# Mutating a minibinder against a Pseudoalteromonas orphan protein

The site on this orphan protein from Pseudoalteromonas posed a problem of mixed chemistry. Its helices exposed aliphatic and methionine side chains beside carboxylates and amides, so a binder had to cover greasy surface while accommodating groups that prefer water. All structures and binding effects described here were predicted by computation, and none was measured.

Target sequence: MTDIATQLANAPKHVQLAIDLIMLLEQHELAPNDVIAALDIVKADFIAKEKSAAVRNKNHITGSQSCSVES

Starting minibinder, 76 residues: SNPEEERIRRLVTIFYDNGERVREAKKNGASPEEIQILFLYHIRVFQTLMKEAKDGKIKEEVKRGFREIEELVKQN

Each trial applied mutations to the working design, meaning the best binder so far, and was compared with it.

## Trial 1: p.Tyr41Trp and p.Val45Met

Binder Tyr41 lay against target Ile19, Ile22, Met23 and Glu26, hydrogen bonding to the last, while binder Val45 grazed Met23. The pair of mutations was predicted to impair binding. Met45 met Met23, but Trp41 lost Glu26, and links from binder Arg7 to target Gln27 and binder Leu40 to Ile19 disappeared. Removing the tyrosine hydroxyl may have contributed.

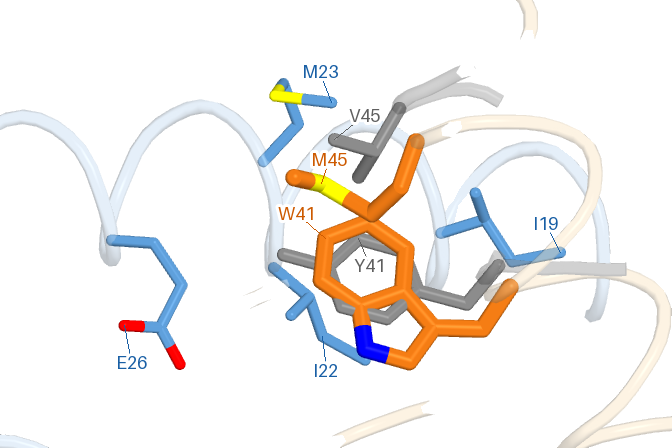
Mutations p.Tyr41Trp and p.Val45Met near target Ile19, Ile22, Met23 and Glu26, with old side chains gray, new ones orange and target residues blue. Each close-up shows one of several predicted models, with close polar atoms joined by dashes; some don't hold up in repeat predictions, and the text doesn't count them.

## Trial 2: p.Arg44Glu

Binder Arg44 stretched over target Leu8, Ile19 and Met23 and formed a salt bridge with Asp20. Reversing its charge was predicted to destabilize the complex. No reliable bound arrangement emerged, plausibly because glutamate repelled Asp20.

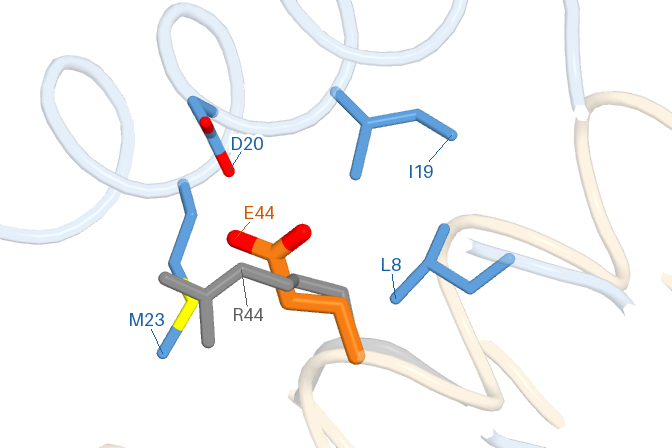
Mutation p.Arg44Glu near target Leu8, Ile19, Asp20 and Met23.

## Trial 3: p.Thr48Met

Binder Thr48 rested on target Met23. Methionine here was predicted to impair binding. It kept that contact, but binder Arg7 lost its hydrogen bond to target Gln27 and binder Arg10 its packing there, suggesting that the longer side chain shifted the binder.

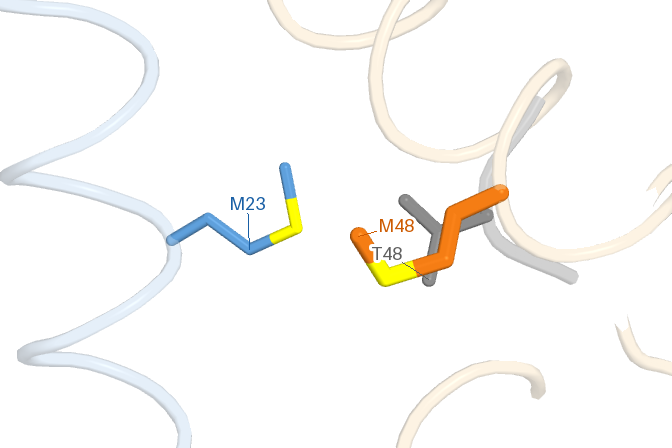
Mutation p.Thr48Met beside target Met23.

## Trial 4: p.Val45Phe and p.Phe66Met

Binder Val45 scarcely reached target Met23, and binder Phe66, on helix 3, covered target Ile4. Together the mutations were predicted to destabilize the complex. The binder could not be placed with confidence, so no contacts were available to explain the result.

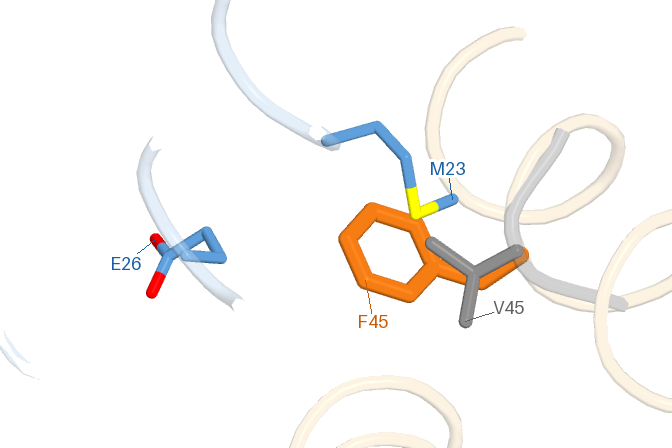
Mutation p.Val45Phe near target Met23 and Glu26.

## Trial 5: p.Val45Leu

Binder Val45, at the fringe of target Met23, was lengthened by one carbon. Leucine was predicted to improve binding and entered the working design. It settled against Met23, while binder Ile14 gained contact with target Gln27 and binder Ile37 with target Val15. Leucine probably filled a nonpolar gap. Methionine had also reached Met23, but its effect could not be separated from that of p.Tyr41Trp.

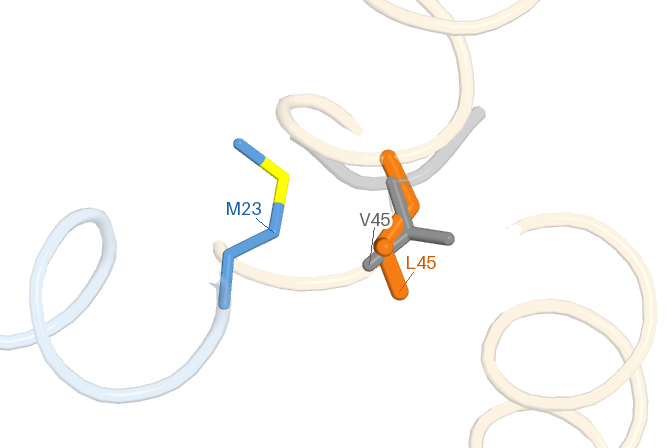
Mutation p.Val45Leu beside target Met23.

## Trial 6: p.Arg10Phe and p.Ile37Ala

Binder Arg10 contacted target Gln27, and binder Ile37 contacted target Val15. Replacing both was predicted to impair binding. Phe10 reached target Gln27 and Glu29, but Ala37 made no lasting contact and binder Ile14 left Gln27. Uncovering Val15 may have outweighed anything the ring added.

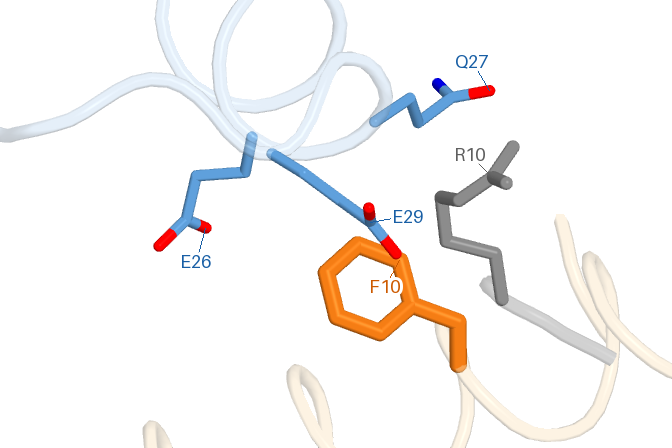
Mutation p.Arg10Phe near target Glu26, Gln27 and Glu29.

## Trial 7: p.Ile37Phe and p.Glu52Asp

On binder helix 2, Ile37 touched target Val15, whereas Glu52 had no consistent target partner. These mutations were predicted to stabilize the complex, and both were carried forward. Phe37 spanned target Val15, Ile19 and Ile22, although binder Leu40 gave up Ile19. Asp52 remained unengaged, so broader hydrophobic coverage was the likelier cause, though neither mutation was tested alone.

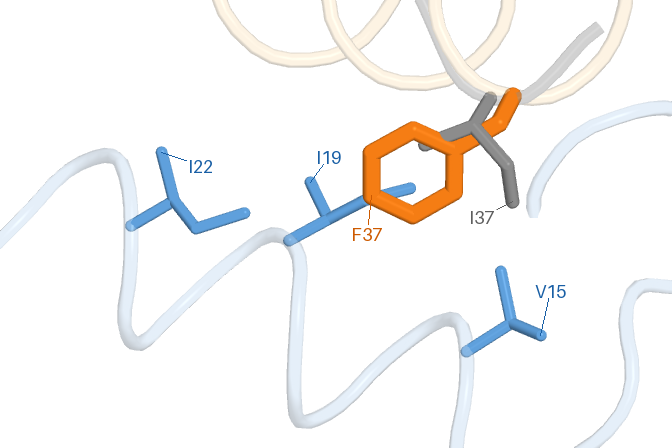
Mutation p.Ile37Phe near target Val15, Ile19 and Ile22.

## Trial 8: p.Arg44Phe and p.Phe46Trp

Binder Arg44 paired with target Asp20 amid Leu8, Ile19 and Met23, and binder Phe46 sat on target Ile4. The two aromatic replacements were predicted to destabilize the complex. Both kept the same neighbors, but the salt bridge was gone. A nonpolar ring probably left the Asp20 charge poorly compensated.

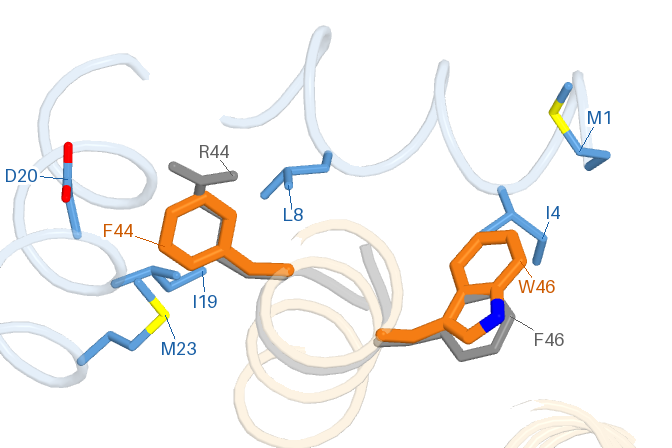
Mutations p.Arg44Phe and p.Phe46Trp near target Met1, Ile4, Leu8, Ile19, Asp20 and Met23.

## Trial 9: p.Tyr41Gln

Binder Tyr41, which bridged target Ile19, Ile22, Met23 and Glu26, was now mutated alone. Glutamine was predicted to impair binding. It retained only Ile19 and Ile22, although binder Leu40 regained Ile19. The flexible amide apparently replaced neither the ring's breadth nor the hydroxyl's bond to Glu26.

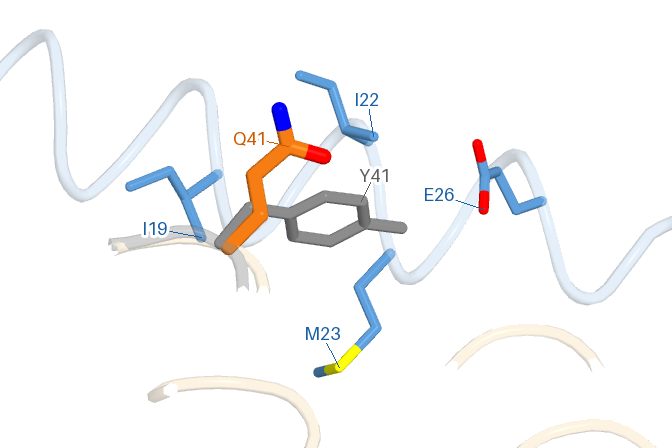
Mutation p.Tyr41Gln near target Ile19, Ile22, Met23 and Glu26.

## Trial 10: p.Ile14Lys and p.Phe39Thr

Binder Ile14 leaned on target Glu26 and Gln27, while binder Phe39 brushed target Gln7. This combination was predicted to destabilize the complex severely. Lys14 formed a salt bridge with Glu26, and Thr39 still skimmed Gln7. However, binder positions 10, 11 and 14 all lost their packing against Gln27, and binder Phe37 left target Val15. The new charge pair seemingly could not repay such widespread losses.

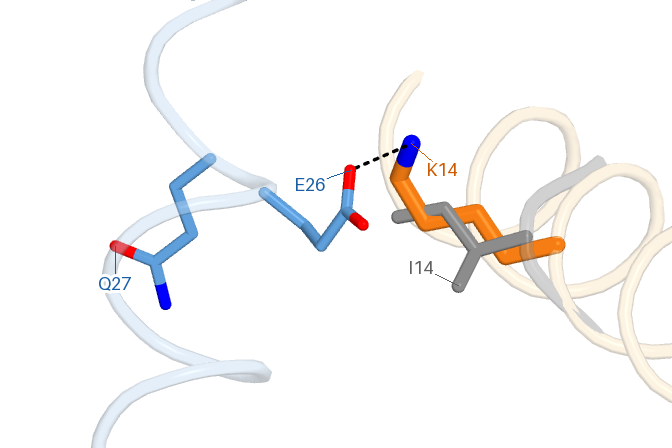
Mutation p.Ile14Lys near target Glu26 and Gln27.

## Trial 11: p.Leu11Ile and p.Glu70Val

Binder Leu11 contacted target Gln27, and binder Glu70 only just reached target Ile4. Predicted binding was essentially unchanged, so the working design stood. Ile11 kept Gln27 and Val70 closed on Ile4. Possibly offsetting that gain, binder Tyr41, Ile43 and Phe46 lost target Ile19, Gln7 and Ile4, respectively.

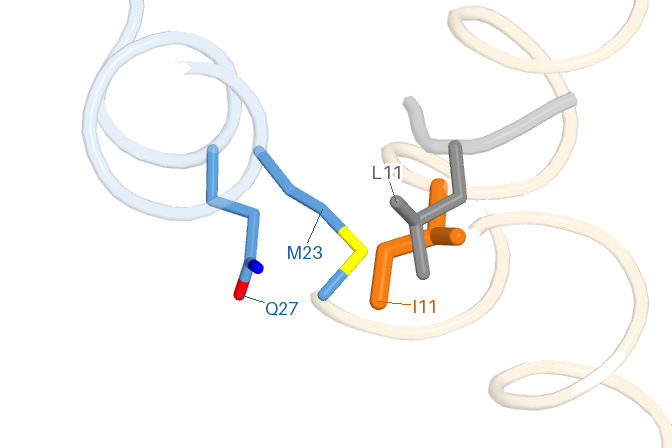
Mutation p.Leu11Ile near target Met23 and Gln27.

## Trial 12: p.Lys74Arg

Lys74, on binder helix 3, had no persistent target contact. The mutation was predicted to leave binding about the same and was not kept. Arginine preserved the charge and likewise stayed out of the interface.

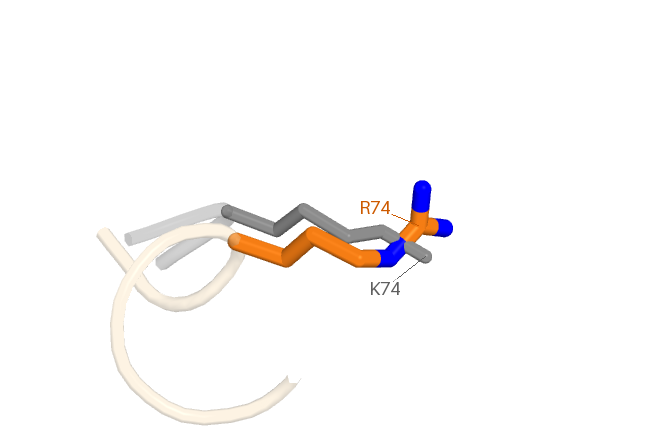
Mutation p.Lys74Arg, with no target residue close enough to draw.

## Trial 13: p.Asp17Arg and p.Gln47Leu

Binder Asp17 had no regular target partner, and binder Gln47 lightly touched target Ala5 and Leu8. Predicted to improve binding, the two mutations joined the working design. Arg17 formed a salt bridge with target Glu26, and Leu47 nestled against Ala5. Either or both could have helped. Unlike Lys14 earlier, Arg17 reached the carboxylate without sacrificing the packing of binder Ile14.

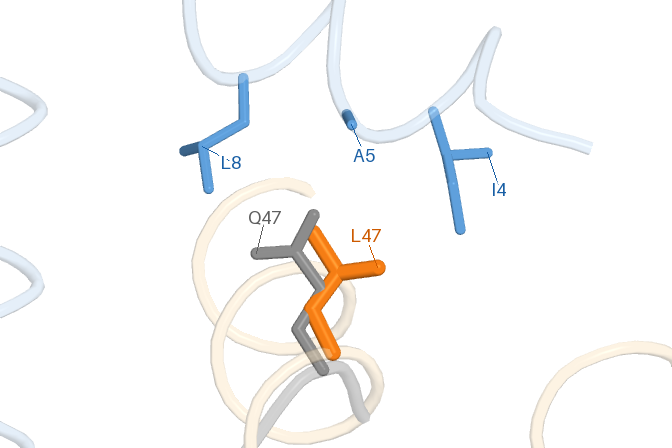
Mutation p.Gln47Leu near target Ile4, Ala5 and Leu8.

## Trial 14: p.Arg67Ala and p.Lys74Arg

Neither Arg67 nor Lys74, on binder helix 3, steadily engaged the target. The predicted stability of the complex hardly moved, and neither mutation was retained. The replacements were also unengaged, which probably explained their neutrality.

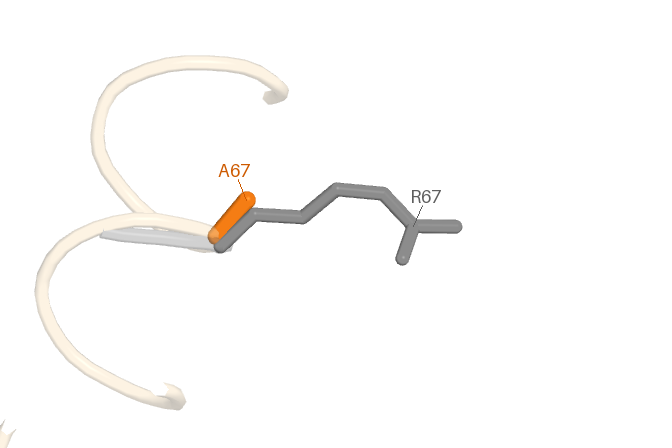
Mutation p.Arg67Ala, with no target residue near enough to show.

## Trial 15: p.Arg7Tyr and p.Leu40Gln

Binder Arg7 by now only grazed target Gln27, while binder Leu40 lay against target Gln7 and Leu8. The double mutation was predicted to impair binding. Tyr7 rested on Gln27, but Gln40 made only glancing contact with target Leu8, Ala11, Val15 and Ile19. A polar amide probably suited these nonpolar surroundings poorly.

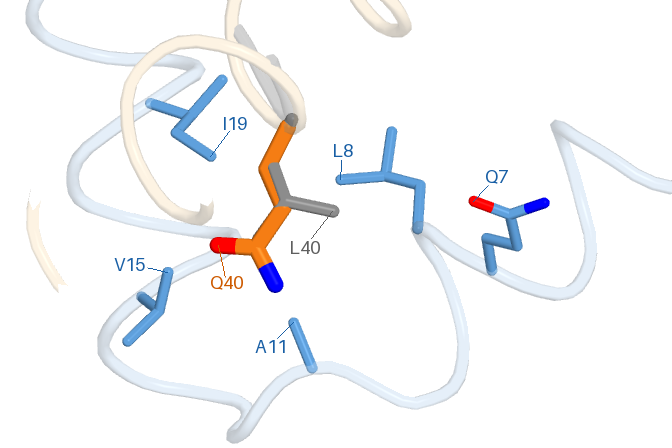
Mutation p.Leu40Gln near target Gln7, Leu8, Ala11, Val15 and Ile19.

## Trial 16: p.Phe15Leu

Phe15, on binder helix 1, made no sustained target contact. Leucine was predicted to be roughly neutral for binding and was not adopted. It too stayed off the target. Binder Leu11 lost target Met23 and binder Ile43 lost target Gln7, apparently at little cost.

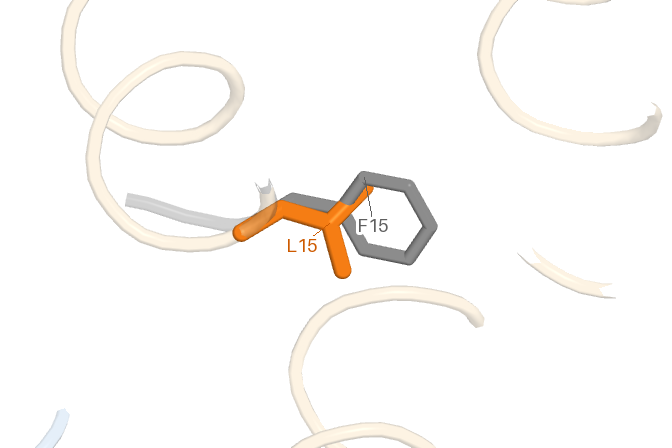
Mutation p.Phe15Leu, with no target residue within drawing range.

## Trial 17: p.Arg10His and p.Leu47Val

Binder Arg10 lay along target Gln27 and hydrogen bonded to its backbone, while binder Leu47 covered target Ala5. Shortening both was predicted to destabilize the complex. His10 touched target Gln27 and Glu29, trading the backbone bond for one to Glu29, and binder Gln36 gained a hydrogen bond to target Gln7. Val47 disengaged, however, and binder Leu11 left target Met23. The new polar contacts probably did not make up for these losses.

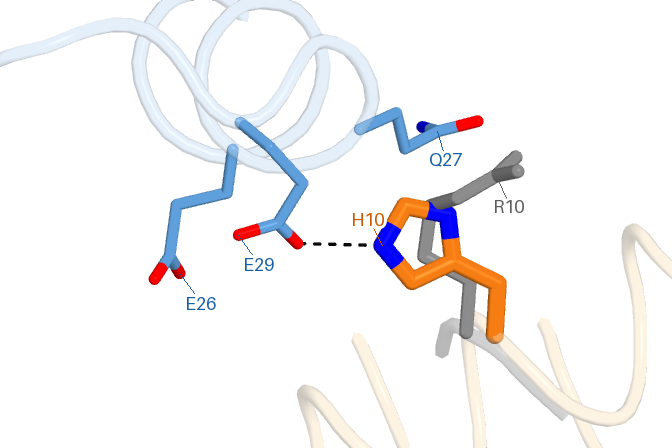
Mutation p.Arg10His near target Glu26, Gln27 and Glu29.

## The design with p.Asp17Arg, p.Ile37Phe, p.Val45Leu, p.Gln47Leu and p.Glu52Asp

The working design from trial 13 was the best overall. Its five mutations were together predicted to improve binding greatly over the start, and its interface was modelled with confidence.

Final sequence: SNPEEERIRRLVTIFYRNGERVREAKKNGASPEEIQFLFLYHIRLFLTLMKDAKDGKIKEEVKRGFREIEELVKQN

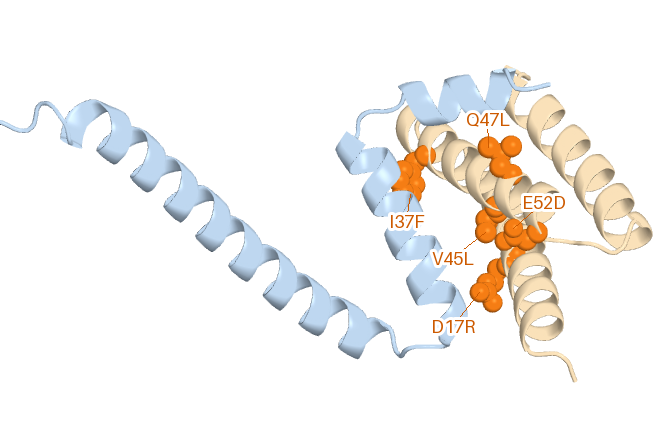
The final complex, with the target pale blue, the binder pale orange and side chains that differ from the start as orange spheres.

The predictions favored a largely hydrophobic face on binder helix 2. It placed aromatic Phe37 over target Val15, Ile19 and Ile22, and aliphatic Leu45 and Leu47 on target Met23 and Ala5, respectively. Binder Leu40 and Ile43 covered target Gln7 and Leu8, while binder Ile43, Phe46 and Phe66 gathered around target Ile4. Two binder residues combined packing with polar recognition: Arg44 paired with target Asp20, and Tyr41 hydrogen bonded to target Glu26. On binder helix 1, the favored arrangement set Leu11 and Ile14 against target Gln27, flanked by Arg10 at its backbone and Arg17 at target Glu26.

The predictions disfavored an acid at binder position 44, glutamine at 41 and methionine at 48. With less certainty, because the mutations came in pairs, they also argued against tryptophan at 41, phenylalanine at 44 or 45, shorter side chains at 37 or 47, and polar ones at 14 or 40. Overall, they favored adding polar partners while keeping the existing packing intact.